The starting design is a nanobody directed at a bacterial transcriptional regulator of the Lrp/AsnC family.

Target: MDAVDRHILRLLQADGRRTNVDIAREVGLTPSPCLRRIRSLEERGFISGYSAVLNPVLLRRNLVINVEVELADQRRETMAAFEDAVLALDDVQACYLISGEADYLLTVAVADLDAYHKVFSEKLGELPGVTSIKSLITMKAVKEGRTLPV

Starting nanobody: QVQLVESGGGLAQAGGSLRLSCAASGRTDSINMMAWFRQPPGKEREFVAAGRLRSGKKYYADSVKGRFTISRDNAKNTVYLQMNSLKPEDTAVYYCAARVIDLGPNFSIKLYWGQGTQVTVSS

Modelled complex:
């Protein structure tokens, strides 16, 4: 991956709907070789996909809670049951098996604490194998990265 | 704060039965699950059985399914473990646990433990 490819990636990461003609002009190529480079980046997996960036406030997903979870044990069966159950919960945006005192770190997105109360009591509290939950409510989002340095 | 007192442990022969009791007191309105754990000699504490108070759903470790039954008396805040077809491998200190849910402002779950009761199964 050369400097031209890296420039293409930066442009697309900033605006994924940028036209091939505009990208080509920015990187000093004509449209045909620019398109070949973009398709090569896609085929090689440097570009894994394209998606819309959604507004969390308008979708009522603006409150982020990080949730530390401990399980009864770390047996394969226990972890698999927990992981399968979490995958079915739409309110959970991320679930990481982590090193440390907690076993998992979840990210939950809801509208407000009333909504979280329901998710916590009805869904998180029903997860199999859970012995401890600690909710870390986001007071302020100081930095939320959606880009990679290229 | 929740206090848990176990009773009913003792000596049994292989194939026999024992019934454990666990009485909960204190702030019991925050308990959403009662459970039994055990610690065999020289081993780590392991899950045995649990019952959710609201739904009544019950869970058992594979090693005790079909032999042990968890039940409870809501009026007395007491949970029971009926242990049938006992094996020497069931020898352990049995602990009652209460899962306490805090619905705000901290939104947390935590286990409280009893002192334990010894169960010994001779061959």
């Amino acid at each position: 991956m050369d400097a031209v490819d890296r420039h293409i990636l930066r442009l697309l990461q900033a605006d994924g709907r940028r036209t091939n003609v505009d990208i080509a002009r920015e990187v000093g190529l004509t449209p045909s070789p620019c398109l070949r480079r973009i398709r090569s980046l896609e085929e090689r997996g440097f570009i894994s996909g394209y998606s819309a960036v959604l507004n969390p406030v308008l979708l009522r997903r603006n409150l982020v809670i990080n949730v530390e979870v401990e399980l009864a044990d770390q047996r394969r069966e226990t972890m698999a049951a927990f992981e399968d159950a979490v995958l079915a919960l739409d309110d959970v945006q991320a679930c990481y098996l982590i090193s440390g005192e907690a076993d998992y770190l979840l990210t939950v997105a809801v509208a407000d604490l009333d909504a979280y109360h329901k998710v916590f009591s009805e869904k998180l509290g029903e997860l199999p194998g859970v012995t401890s939950i600690k909710s870390l409510i986001t007071m302020k989002a100081v930095k939320e990265g959606r880009t990679l340095p290229v | 704060q929740v206090q848990l007192v176990e009773s009913g442990g003792g000596l049994a022969q292989a194939g026999g039965s024992l019934r454990l009791s666990c009485a909960a007191s204190g702030r019991t309105d925050s308990i959403n699950m009662m459970a039994w754990f055990r610690q065999p000699p020289g081993k780590e504490r392991e899950f045995v059985a649990a019952g959710r108070l609201r739904s009544g759903k019950k869970y058992y470790a594979d090693s005790v399914k079909g032999r042990f039954t968890i039940s409870r008396d809501n009026a007395k805040n007491t949970v029971y473990l009926q242990m049938n077809s006992l094996k020497p491998e069931d020898t352990a200190v049995y602990y009652c646990a209460a899962r306490v849910i805090d619905l705000g402002p901290n939104f947390s779950i935590k286990l409280y433990w009893g002192q334990g009761t010894q169960v010994t199964v001779s061959s």

Residues are numbered sequentially along each chain, not by an antibody scheme. The nanobody's CDR3 lies along a target strand, pairing backbones with I133 and S135, and rests hydrophobic side chains on the helix carrying Y116, H117 and F120. From CDR2, R52 forms a salt bridge with the target's E126.

All structures and effects here come from computational prediction, with no binding measured. Each design alters the parent, meaning the best nanobody so far.

## Design 1: L111T

The nanobody's L111, in CDR3, rests against T131 on the target strand. What does a smaller, polar threonine do here?

Prediction: Affinity is essentially unchanged, and the parent stays. T111 hydrogen-bonds to the backbone of T131, which may offset the packing it gives up.

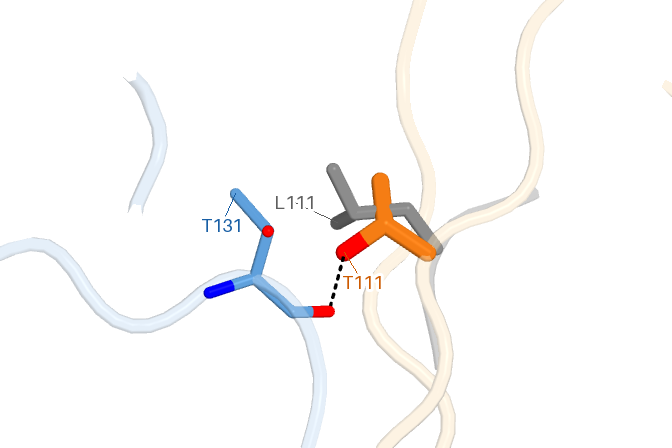
L111T beside target T131, with the old side chain gray, the new one orange and target residues blue. Dashes in these pictures mark polar contacts in a single prediction; the text follows the consensus of the predictions, so the two can differ.

## Design 2: F107T

In CDR3, F107 packs against the target's Y116, H117, F120 and I137, while its backbone bonds to S135. How does threonine compare?

Prediction: F107T is expected to reduce affinity, and no reliable binding pose emerges. Threonine is probably too small and polar to cover this largely hydrophobic patch, so F107 remains.

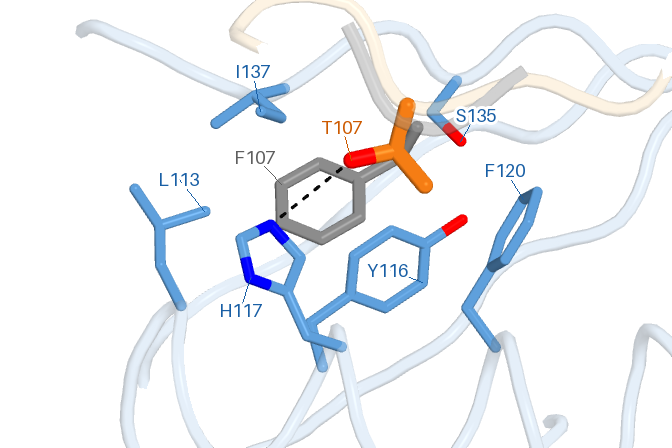
F107T with target Y116, H117, F120, S135 and I137.

## Design 3: L103V

CDR3 residue L103 lies on the target helix at H117, F120 and S121. What happens when it is shortened to valine?

Prediction: Little changes, and leucine is kept. V103 reaches only H117, while the nanobody's F107 picks up target L113. Full coverage of the helix from position 103 appears optional.

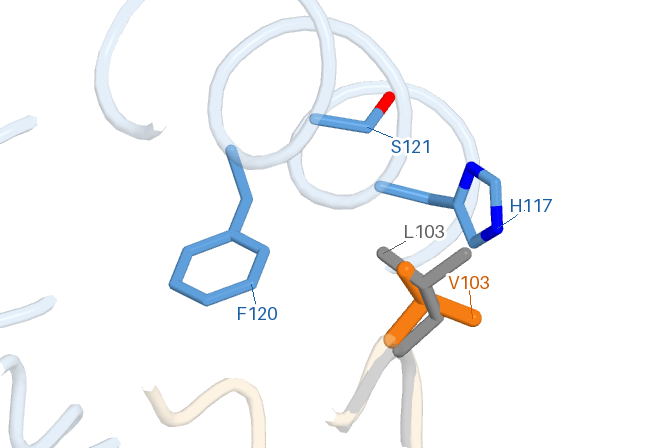
L103V with target H117, F120 and S121.

## Design 4: I109L

The nanobody's I109 packs on target S132 and I133 and hydrogen-bonds to both through its backbone. Does its isomer, leucine, behave differently?

Prediction: The two are about level, so isoleucine stays. L109 preserves these contacts and also touches T131. The hydrogen bonds use the main chain, which likely makes a similar side chain easy to accommodate.

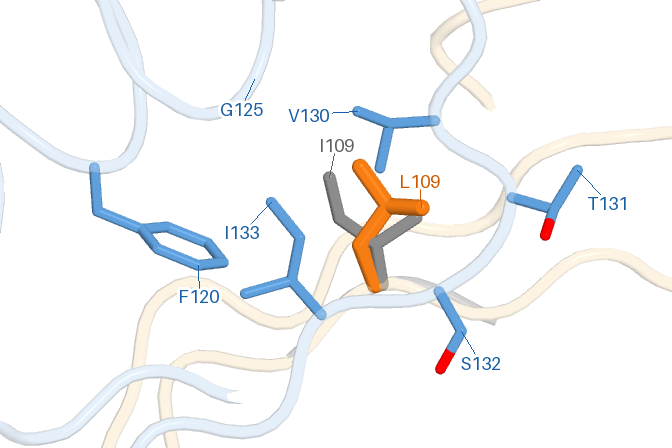
I109L with target F120, T131, S132 and I133.

## Design 5: L111F

Back at L111, which leans on target T131, what comes of an aromatic ring?

Prediction: The result is a predicted loss, with the nanobody's placement now uncertain. Since leucine and threonine both fit, the rigid ring may be too bulky for this spot. The parent keeps L111.

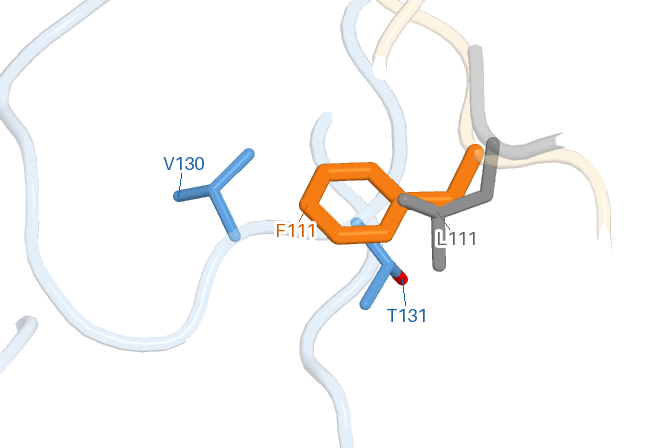
L111F with target V130 and T131.

## Design 6: R99T

R99, in CDR3, hydrogen-bonds to the target backbone at G125 and V130. What follows from replacing this long, charged residue with threonine?

Prediction: R99T is expected to enhance affinity and becomes the parent. T99 packs on T131, and the surrounding contacts reorganize. The nanobody's N32 bonds to the backbone of G125, and S55 bonds to E126. R52 gives up its salt bridge and gains a bond to the backbone of L127. A compact residue at 99 may let CDR1 and CDR2 settle more favorably.

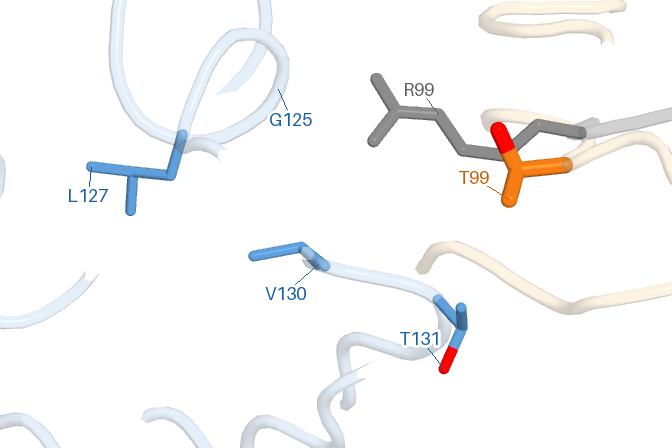
R99T with target G125, L127, V130 and T131.

## Design 7: R52G+S55D

In CDR2, R52 now bonds to the target backbone at G125 and L127 and packs on E126, while S55 hydrogen-bonds to E126. How do glycine and aspartate fare together?

Prediction: They bring a large predicted loss and no dependable pose, so neither is kept. Glycine removes the side chain that covered E126, and aspartate puts a negative charge near that glutamate. Either or both could be responsible.

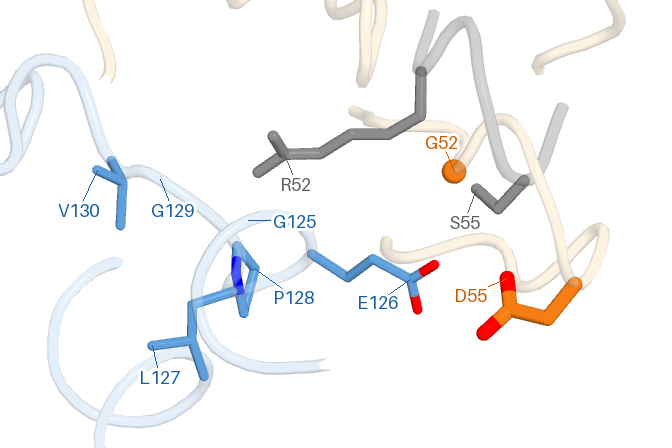
R52G+S55D with target G125, E126, L127 and P128.

## Design 8: R52F+S108T

This design again replaces R52, with its contacts to target G125, E126 and L127, and also S108, a CDR3 residue that only grazes F120 and I133. What do phenylalanine and threonine make of these sites?

Prediction: The pair gives a predicted gain and forms the new parent. F52 packs on E126 without arginine's hydrogen bonds. T108 stays peripheral, adding a light touch on K134, and the nanobody's L103 loses target S121. This design alone cannot divide the credit between the substitutions.

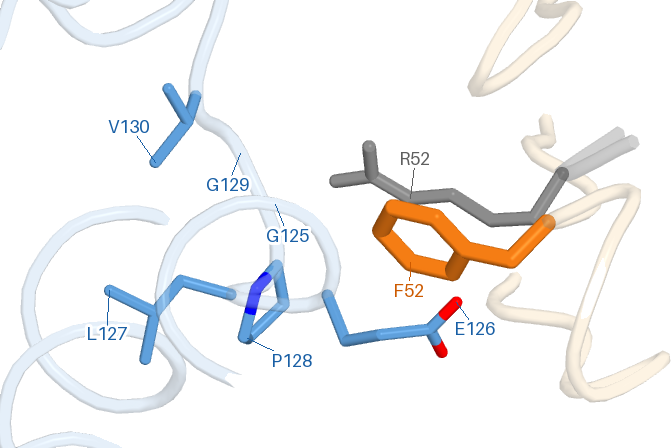
R52F with target G125, E126, L127 and P128.

## Design 9: F52N

The parent's F52 lies against target E126. What if a small, polar asparagine takes its place?

Prediction: Affinity is expected to fall, so F52 stays. N52 only brushes G125 and E126, although L103 regains target S121. The ring's broad surface seems to matter, perhaps because it can cover the nonpolar stem of the glutamate.

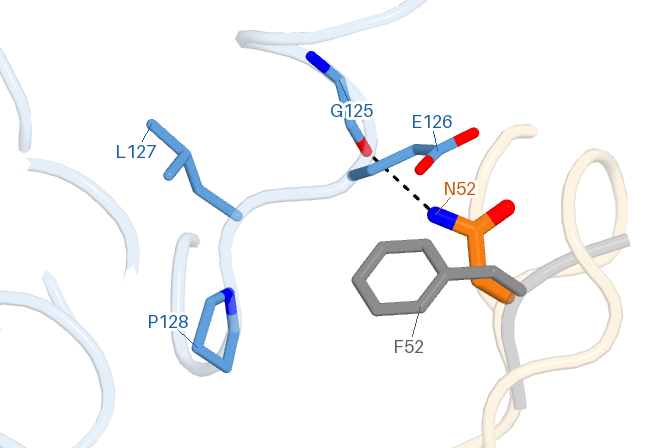
F52N with target G125, E126, L127 and P128.

## Design 10: D102V

D102, in CDR3, has only a glancing contact with target F120. Does exchanging its charge for a hydrophobic valine matter?

Prediction: There is no appreciable change, and aspartate remains. V102 makes no consistent contact with the target, so the added hydrophobic surface probably has nothing to pack against.

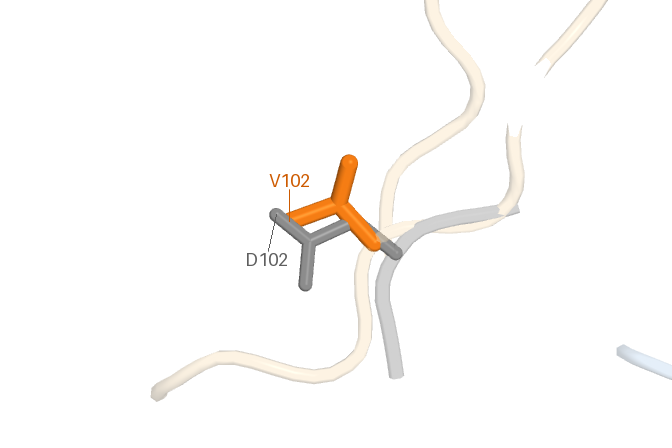
D102V, with no target residue close enough to be drawn.

## Design 11: F52R

This substitution swaps the ring on target E126 back to arginine, leaving the nanobody's T108 in place. Which residue suits position 52?

Prediction: Restoring arginine is a predicted loss, even though it packs on E126, recovers its bonds to the G125 and L127 backbone, and L103 again reaches S121. This isolates phenylalanine as beneficial, and it is retained. Arginine's bonds may not repay the cost of immobilizing a flexible, charged side chain and stripping away its water.

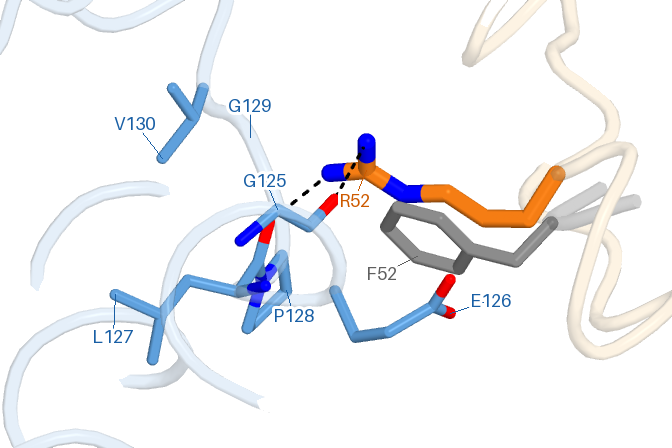
F52R with target G125, E126, L127 and P128.

## Design 12: I101M

The nanobody's I101, in CDR3, sits on the target helix at F120 and S121. How does a longer, unbranched methionine compare?

Prediction: I101M yields a large predicted gain and is carried forward. M101 touches the same residues, while the nanobody's F52 adds G125 and L103 recovers S121. Methionine's flexibility may let the loops seat more snugly, though these modest contact changes do not fully explain the size of the effect.

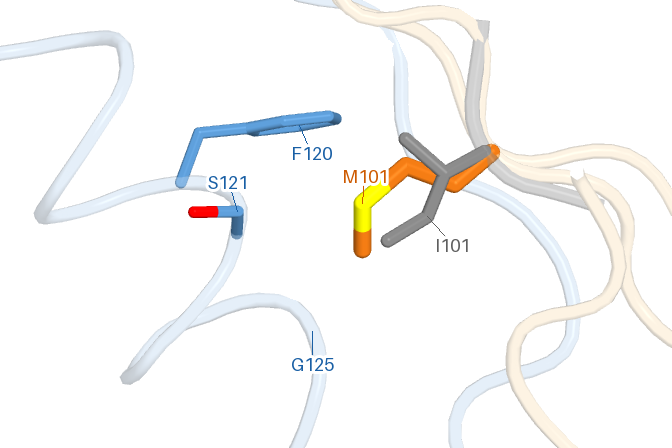
I101M with target F120, S121 and G125.

## Design 13: T99F

The parent's T99 packs against target T131. What is the effect of enlarging it to phenylalanine?

Prediction: T99F is expected to reduce affinity sharply, and the complex no longer has a well-defined arrangement. Threonine stays. The site apparently prefers a compact residue, and a rigid ring may be unable to bend aside as the original arginine could.

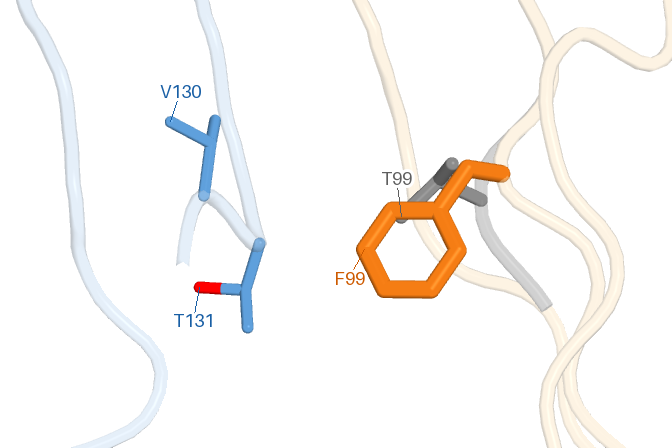
T99F with target V130 and T131.

## Design 14: F52N

With M101 present, the nanobody's F52 covers both G125 and E126 of the target. How does asparagine do in this setting?

Prediction: This time the predicted loss is large, and F52 is kept. N52 hydrogen-bonds to the G125 backbone but gives up the packing, and the nanobody's R54 loses target E122. As with arginine, polar bonding seems a poor substitute for the ring.

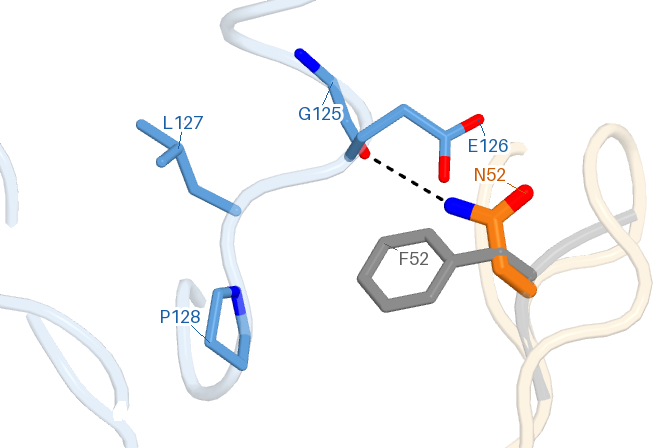
F52N in the M101 parent, with target G125, E126, L127 and P128.

## Design 15: T108Y

The nanobody's T108 just skims target F120 and I133. What does a much larger tyrosine do?

Prediction: The design is roughly even with the parent, which stands. Y108 makes only faint contact with F120, I133 and K134, while M101 gains target G125. Position 108 probably points mostly away from the interface, leaving room for different sizes.

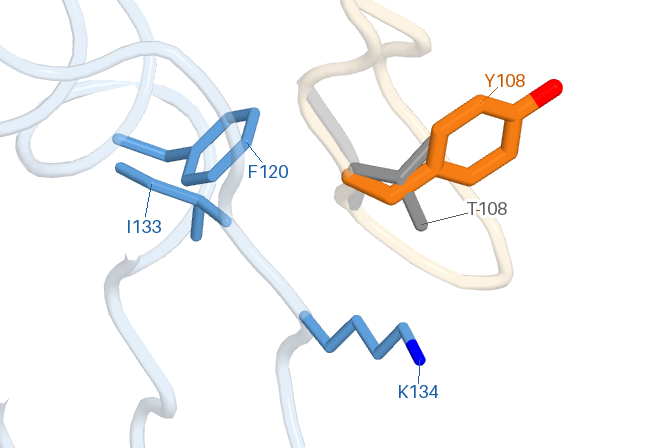
T108Y with target F120, I133 and K134.

## Design 16: N32Y

In CDR1, N32 hydrogen-bonds to the backbone of target G125. What happens with tyrosine here?

Prediction: A large predicted loss follows, so N32 stays. Y32 packs on G125 in place of the hydrogen bond, and other contacts disappear: F52 with target G125, R54 with E122 and T99 with T131. The ring likely crowds its neighbors off the surface.

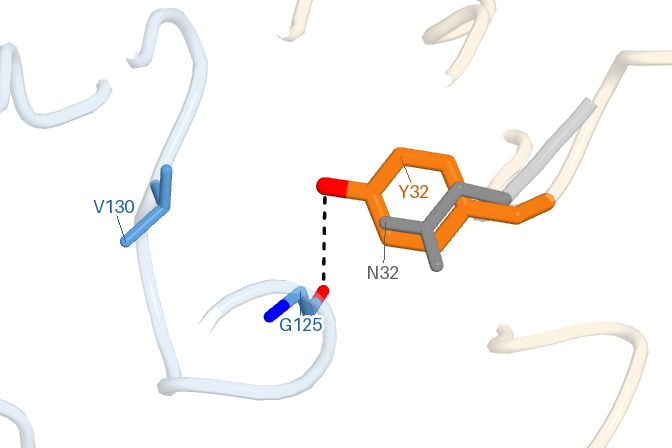
N32Y with target G125 and V130.

## Design 17: L103K

The nanobody's L103 rests on target H117, F120 and S121. How does this site respond to a charged lysine?

Prediction: Expected affinity holds about steady, and leucine remains. K103 keeps H117 and S121 but not F120. Together with the valine result, this suggests a partly exposed position, where lysine's chain can pack while its charge stays in water.

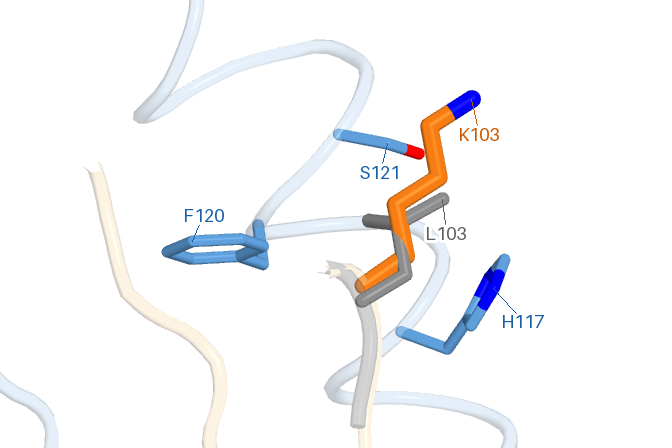
L103K with target H117, F120 and S121.

## What this target wants

The best design overall is design 12, which carries R52F+R99T+I101M+S108T. It has a confidently modelled interface and a large predicted gain over the start.

Final nanobody: QVQLVESGGGLAQAGGSLRLSCAASGRTDSINMMAWFRQPPGKEREFVAAGFLRSGKKYYADSVKGRFTISRDNAKNTVYLQMNSLKPEDTAVYYCAATVMDLGPNFTIKLYWGQGTQVTVSS

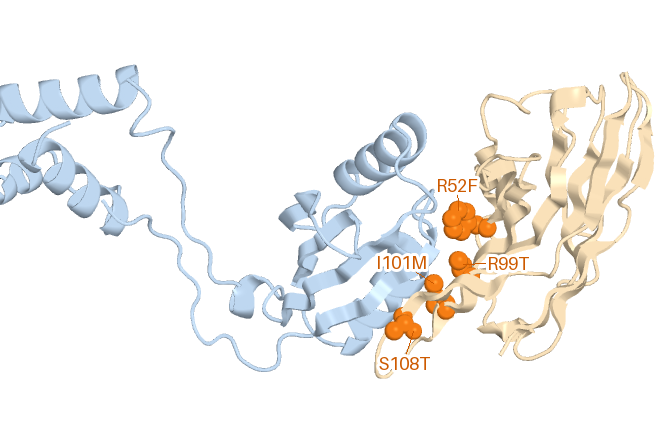
The final complex, with the target pale blue, the nanobody pale orange and side chains that differ from the start as orange spheres.

The predictions favor a CDR3 that pairs with the target strand through the backbones of F107, I109 and L111 while covering the adjacent helix with hydrophobic side chains. That means a ring at 107 for the target's Y116, H117, F120 and I137, and methionine at 101 against F120 and S121. Leucine and isoleucine serve equally at 109.

Around target G125 and E126, they favor phenylalanine at nanobody position 52, flanked by the small hydrogen-bonding residues N32 and S55, although S55 is never tested alone. Beside target T131, a compact threonine suits 99, and leucine or threonine suits 111. Positions 102, 103 and 108 tolerate the substitutions tried.

The changes to avoid, by these predictions, are aromatic rings at 32, 99 or 111, shrinking F107 to threonine, trading F52 for asparagine or arginine, and combining glycine at 52 with aspartate at 55.